# Mutating a helical minibinder against glycine cleavage system H protein

Our target is a bacterial glycine cleavage system H protein, the lipoyl-bearing carrier that shuttles intermediates between the enzymes that break down glycine.

Target sequence: MEFPKELRYSEEHEWTKTEDGNKVRIGITAFAQDELGDIVFVELPEVGDELTADEPFGSVESVKTVSELYAPVSGKVVEVNTDLDDSPELVNESPYEKAWMVVVELSDSSELEKLMTAEQYEELIKED

Starting binder, a 66-residue minibinder: LRILLEIFRQLRQLLRELMVFLYRYIKRNPGRSDRARRMLKAVRRLYKRVRKIVRRLEAEVAREQQ

Predicted structure:
């Protein structure tokens, strides 16, 4: 299982992709969706909502469990992937591309430095 | 207020069970599932609203405890 090297990762299995305009795209990793199983429901915040790092910002539900989504960074939600409302299975099928969840305009870009590289994240999940 | 919270928690659980049932039905019947897919979309929308109601009621109950 490969983890894109251009992304940064949280201990709660969220990925971040830095984009133009002080923005970060956020989703869950291939490891997270594999552990959860078949996703049947995703709840995300609304555009304009404020996220706080390490606090819940949404929820994913599989056939077997409910899991909260934890914000890897703080900022204002500027985009939400509404395709996940009717097609939550995209989280299983395309976690890094089609199933991005939110785009956040950062309030504190230094928080990105606390996130793991792909190598560090790969090492974290091997301990499980 | 607590009775109302319990009613909505039960509804949330029933809607979740219905979502899982519809998902499994669709998966087992890929060519015969149009109505089930429409039902699943509707159940997801209702589930989302019920989750919000539960969260609001939980916050209200927590304030009454303190």
């Amino acid at each position: 299982m490969e983890f894109p090297k251009e992304l940064r990762y949280s201990e709660e299995h969220e990925w971040t992709k830095t984009e133009d305009g002080n923005k970060v795209r956020i989703g869950i990793t291939a490891f997270a969706q594999d552990e959860l199983g078949d996703i049947v429901f995703v709840e995300l915040p609304e555009v304009g909502d404020e996220l706080t790092a390490d606090e819940p910002f949404g929820s994913v539900e599989s056939v077997k469990t409910v899991s909260e989504l934890y914000a890897p960074v703080s900022g204002k939600v500027v985009e939400v992937n509404t395709d996940l409302d009717d097609s939550p299975e995209l989280v299983n099928e395309s976690p890094y591309e089609k199933a991005w969840m939110v785009v956040v305009e950062l309030s504190d870009s230094s928080e990105l430095e606390k996130l793991m590289t792909a190598e560090q994240y790969e090492e974290l999940i091997k301990e499980d | 207020l607590r009775i109302l919270l319990e009613i909505f928690r039960q509804l949330r659980q029933l809607l979740r069970e219905l979502m899982v049932f519809l998902y499994r039905y669709i998966k087992r019947n890929p060519g015969r599932s149009d109505r089930a897919r429409r039902m699943l979309k509707a159940v997801r929308r209702l589930y989302k609203r019920v989750r919000k109601i539960v969260r609001r009621l939980e916050a209200e109950v927590a304030r009454e405890q303190q």

The site is a stretch of strands and loops where the target's Val40, Phe41, Val63 and Val66 lie among its acidic Asp38, Glu43, Glu46, Glu61, Asp85 and Asp86. The binder meets it with two helices. Every structure and outcome here is computed, with no experimental check.

We compare each mutant with the template, meaning the best design so far, which is initially the starting binder. All mutations are in the binder.

## Around Phe41 and the acidic residues

We begin with Y47K/R55Q, which ranks lower than the template. In helix 2, Tyr47 lies against the target's Phe41 and hydrogen-bonds to Glu61. Lysine keeps the Phe41 contact and forms a salt bridge with Glu61. Gln55, however, only grazes the target's Glu43, where arginine made a salt bridge, and that lost charge pair may contribute.

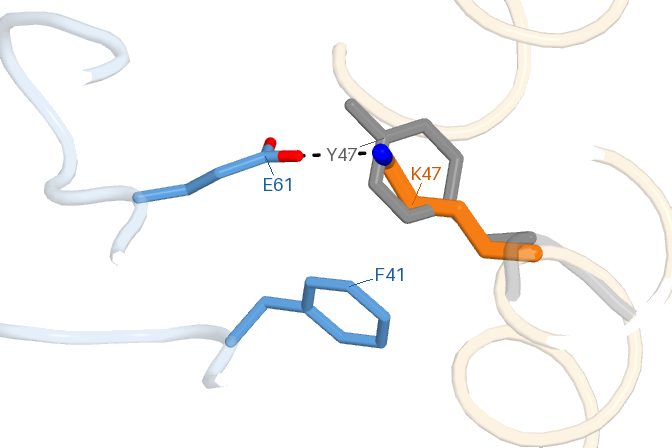
Y47K beside the target's Phe41 and Glu61, with the old side chain gray, the new one orange and target residues blue. The close-ups each come from a single predicted structure, whose polar contacts are dashed; the description keeps to bonds found in a majority of the models.

Y23R/R51I is predicted to bind far more weakly. In the template, Tyr23 of helix 1 hydrogen-bonds to the target's Asp38 and covers Val40 and Val63, while Arg51 of helix 2 touches Phe41 and pairs with Glu43 and Glu61. The mutant has no reliable placement, so we cannot read its contacts.

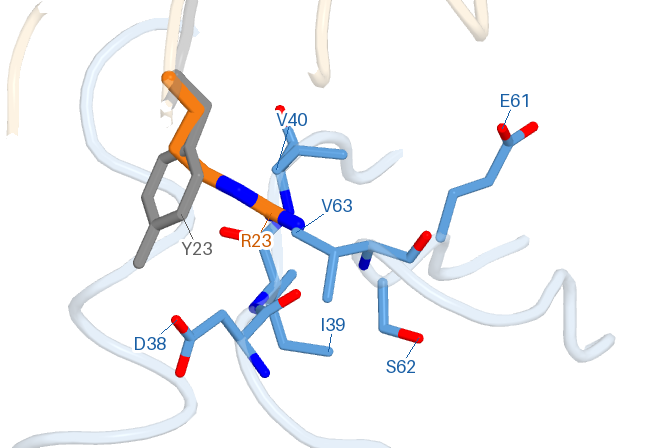
Y23R overlaid on the template's pose, near the target's Asp38, Val40 and Val63.

For R16Y/R51F, the predicted effect is strongly negative. Arg16 in helix 1 pairs with the target's Glu61 and hydrogen-bonds to the backbone of Ser62 and Val63. Tyrosine keeps the Ser62 bond and the packing on Val66, but has no charge to offer. Phe51 simply rests on Glu43, so both positions lose their salt bridges.

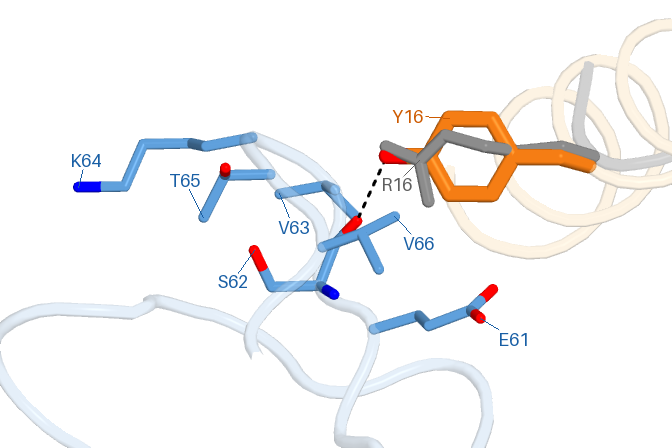
R16Y with the target's Glu61, Ser62, Val63 and Val66.

R44K/R51K preserves both charges and is predicted to bind worse. Arg44 in helix 2 hydrogen-bonds to the target backbone at Val40 and Asp86 and lies against Phe41 and Pro88. Lysine retains only Phe41, whereas Lys51 keeps its salt bridges. That points toward position 44, where arginine's broad guanidinium group can probably span backbone oxygens that a single amine cannot.

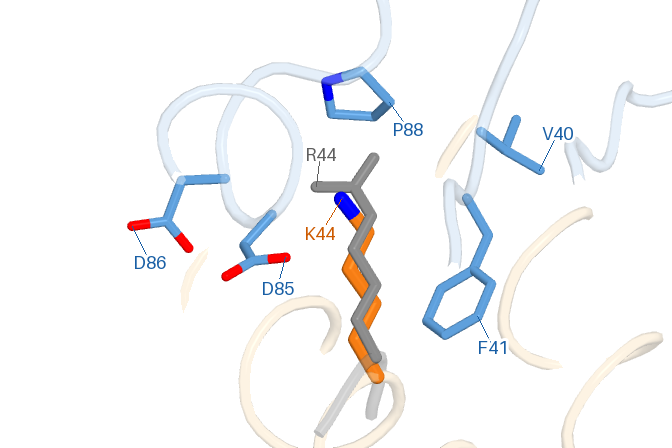
R44K with the target's Val40, Phe41, Asp86 and Pro88.

R44Y/K52D ranks far lower, and its position on the target is uncertain. It removes that same guanidinium and puts an acid where the binder's Lys52 paired with the target's Glu46. Charge repulsion is plausible, but we cannot separate the two mutations.

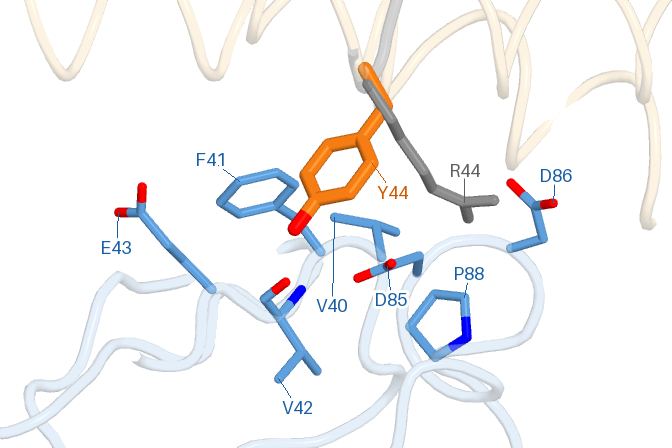
R44Y overlaid on the template's pose, near the target's Val40, Phe41, Asp86 and Pro88.

M19L/K41F is inferior by the score. The binder's Met19 rests on the target's Phe41, while the shorter, branched leucine only brushes it and Val40. At binder position 41, phenylalanine touches the target's Asp86 as lysine did, without complementing its charge. Either change could matter.

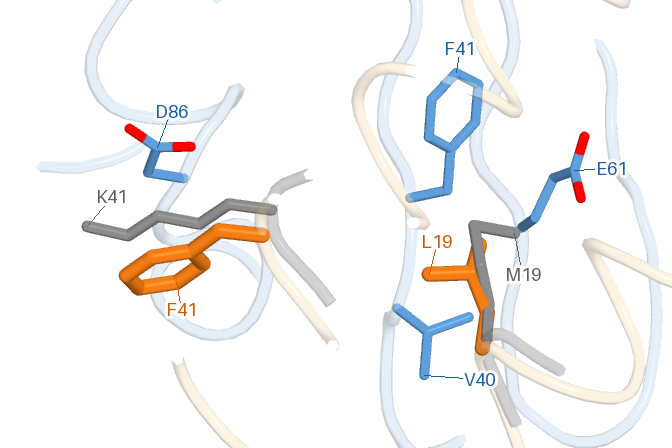
M19L and K41F with the target's Val40, Phe41, Glu61 and Asp86.

## Helix 1 along Asp38 and the Val63 loop

With R16T/R45N, predicted binding is much weaker. Thr16 hydrogen-bonds to the target's Glu61 but loses arginine's salt bridge and its hold on the loop backbone, presumably for lack of reach. Asn45 gives up the salt bridge from Arg45 to the target's Asp86, although the binder's Lys41 now makes one.

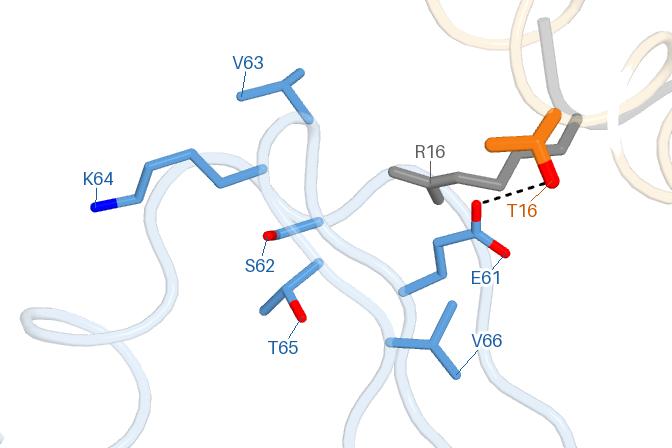
R16T with the target's Glu61, Ser62, Val63 and Val66.

Y23L/R24Y ranks lower. Leu23 keeps only the target's Val40, losing tyrosine's contacts with Asp38 and Val63. Tyr24 settles against Val63, which Arg24 hardly reached, but apparently this does not compensate.

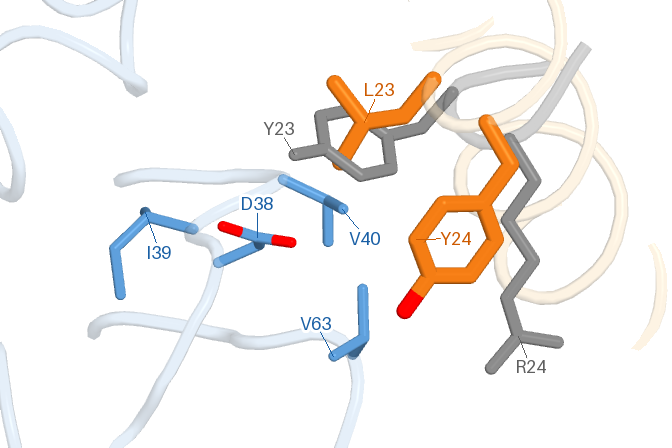
Y23L and R24Y with the target's Asp38, Val40 and Val63.

Y23H/R51F is also predicted to bind worse. Histidine, another polar ring, reproduces tyrosine's packing and its hydrogen bond to the target's Asp38. Phe51 lies on Phe41 and Glu43 without arginine's salt bridges, and the binder's Met19 loses Phe41. Since R51F fared much worse alongside R16Y, we can infer that R16Y is costlier than Y23H.

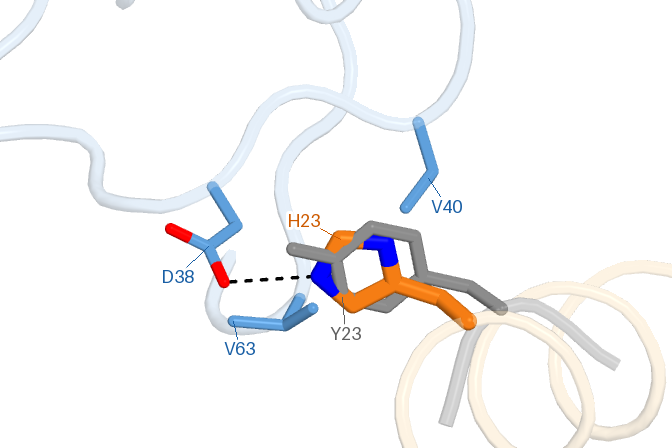
Y23H with the target's Asp38, Val40 and Val63.

## The Val40 backbone and its neighbours

R44M/Y47R is far inferior by the score, with no dependable pose. Methionine cannot donate Arg44's hydrogen bonds to the target backbone. An arginine a helical turn away, replacing Tyr47, does not rescue the mutant.

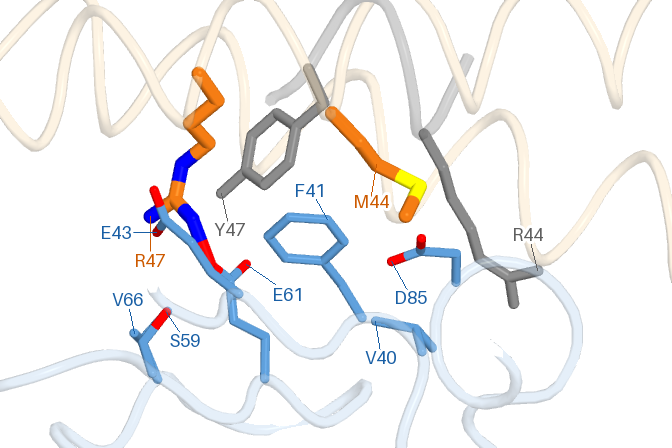
R44M and Y47R with the target's Val40, Phe41, Glu43 and Glu61.

The predicted effect of Y23P/R44F is heavily negative, and again the placement is unresolved. Proline removes the ring over the target's valines and may distort helix 1. Phenylalanine has no side-chain donor to replace Arg44's bonds.

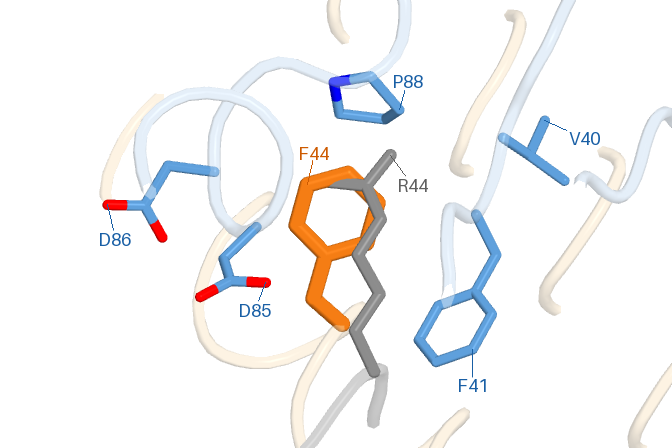
R44F with the target's Val40, Phe41, Asp86 and Pro88.

R16S/Y23M ranks far lower, and here the binder shifts. Ser16 touches the target's Val40 and Val63 instead of pairing with Glu61, and Met23 moves over to Glu89. The binder's Met19 and Arg44 both leave Phe41. This suggests that Arg16 and Tyr23 together help hold helix 1 in register.

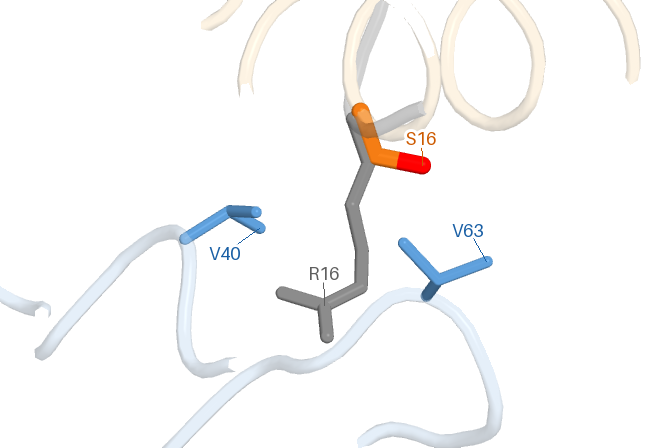
R16S near the target's Val40 and Val63, with the old binder overlaid on the new pose.

## Helix 2 across Phe41 and Glu61

Y47I/K48M is predicted to bind more weakly. Ile47 keeps the target's Phe41 but loses Glu61, which the binder's Arg12 picks up. Lys48 lay against Phe41 and Glu43, and methionine touches Phe41 and Asp85 instead. Removing a positive charge between these acids may be the cost.

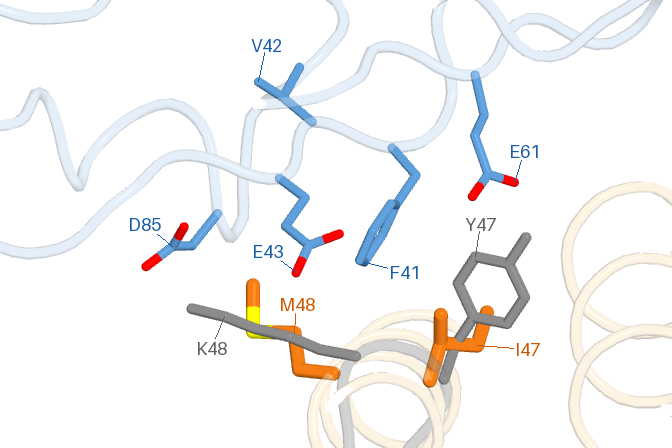
K48M and Y47I with the target's Phe41, Glu43, Glu61 and Asp85.

R45K/Y47K ranks lower too. Lys47 again trades tyrosine's hydrogen bond for a salt bridge with the target's Glu61, while Lys45 fails to keep arginine's pairing with Asp86. Both mutants carrying Y47K lose a salt bridge at their other position, so its own effect remains unclear.

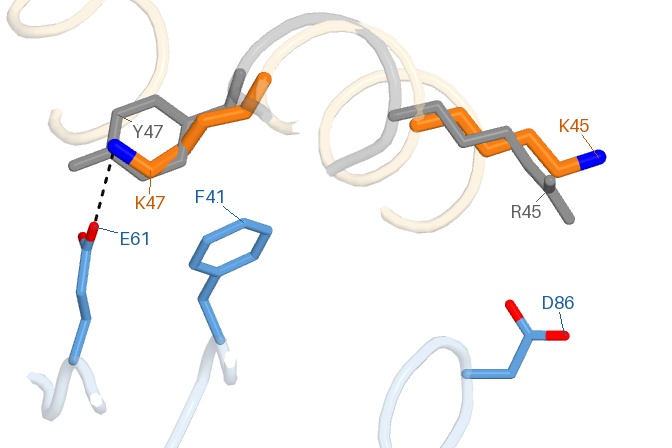
Y47K and R45K with the target's Phe41, Glu61 and Asp86.

S33A/R51L is predicted to bind more tightly. Position 33 has no lasting target contact before or after, though alanine generally favors a helix. Leu51 rests on the target's Glu43 and gives up arginine's salt bridges, while the binder's Arg12 pairs with Glu61 and Lys48 with Asp85. Those pairs may compensate, but each also appeared in lower-ranked mutants, so the contacts do not fully explain the gain. We carry both mutations forward as the new template.

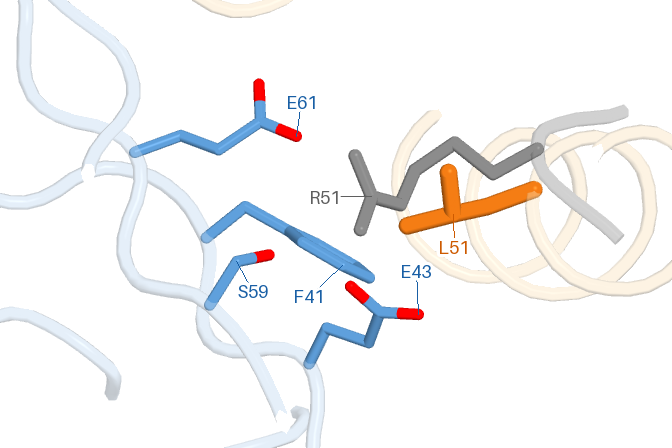
R51L with the target's Phe41, Glu43, Ser59 and Glu61.

V20I/K41E ranks about level with this template. Ile20 sits on the target's Val63 just as valine did, and Glu41 loses lysine's contact with Asp86. Both positions seem tolerant, unless their effects cancel. The template stays.

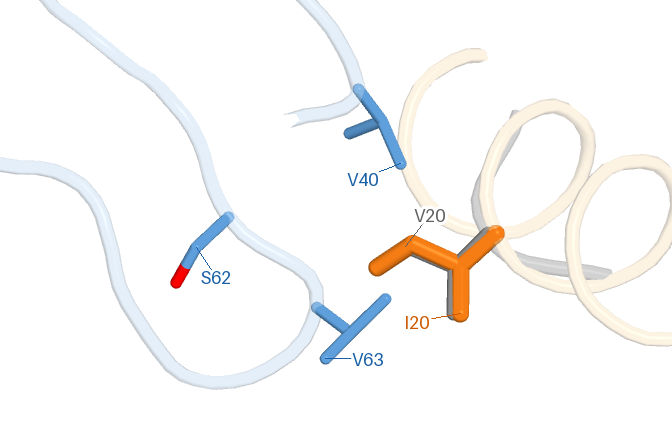
V20I with the target's Val40, Ser62 and Val63.

R12H/Y47V ranks higher. His12 in helix 1 hydrogen-bonds to the target's Glu61 in place of arginine's salt bridge. Val47 keeps Phe41 and releases Glu61, and the binder's Leu51 now reaches Phe41 too, although its Lys27 loses a salt bridge with Asp38. Valine and leucine may form a snugger cover for the ring, but neither mutation is tested alone. This mutant becomes the template.

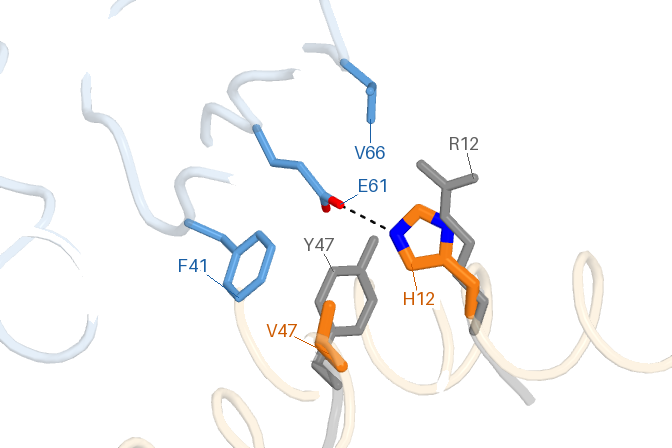
Y47V and R12H with the target's Phe41, Glu61 and Val66.

Y23S/R44H is predicted to bind far worse and has no trustworthy pose. Serine is probably too small to cover the target's valines, and histidine too short to span the backbone sites that Arg44 holds. The template is unchanged.

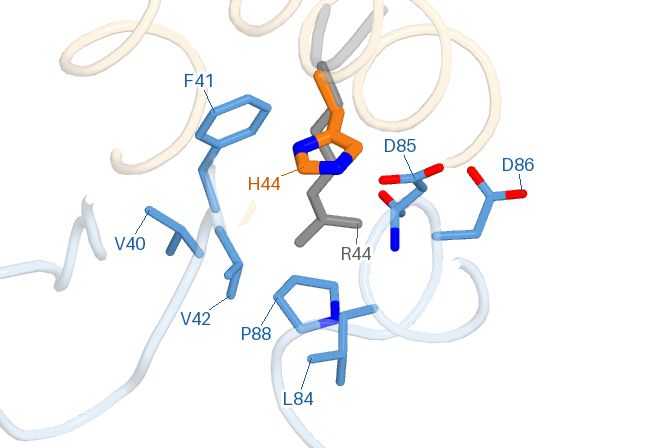
R44H overlaid on the template's pose, near the target's Val40, Phe41, Asp86 and Pro88.

## What this target asks of a binder

The best design carries R12H/S33A/Y47V/R51L. It ranks far above the starting binder, and its interface is predicted with confidence.

Final sequence: LRILLEIFRQLHQLLRELMVFLYRYIKRNPGRADRARRMLKAVRRLVKRVLKIVRRLEAEVAREQQ

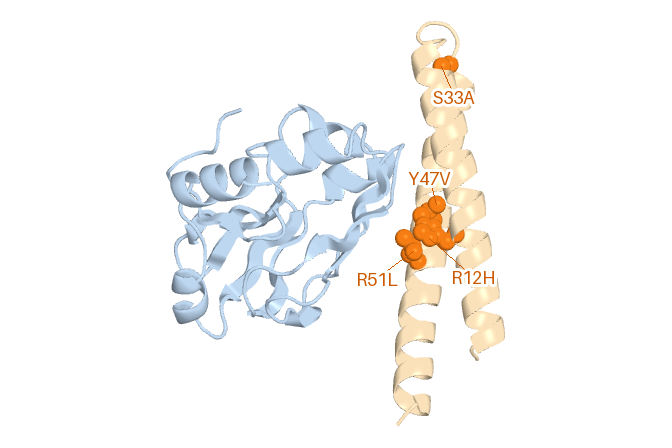
The final complex, with the target pale blue, the binder pale orange and side chains that differ from the start as orange spheres.

Because the mutations come in pairs, our conclusions about single positions are inferences. The predictions favor keeping the binder's Arg16 for the target's Glu61 and adjacent loop, Arg44 for the Val40 and Asp86 backbone, and Tyr23 for Asp38, Val40 and Val63. Every mutant that replaces one of these ranks lower.

Around the target's Phe41, they favor aliphatic side chains: Met19, Val47 and Leu51. Hydrophobicity alone is no guarantee, since mutants with Ile47, Ile51 or Phe51 rank lower alongside their partner mutations. At the acidic rim, the best design pairs Lys48 with the target's Asp85, Lys52 with Glu46 and Arg55 with Glu43, while His12 hydrogen-bonds to Glu61.

The predictions argue against shortening or neutralizing the arginines at 16 and 44, removing the polar ring at 23, and probably placing an acid opposite Glu46. They favor a nonpolar cover over Phe41, held in place by long side chains that reach the target's backbone and acids.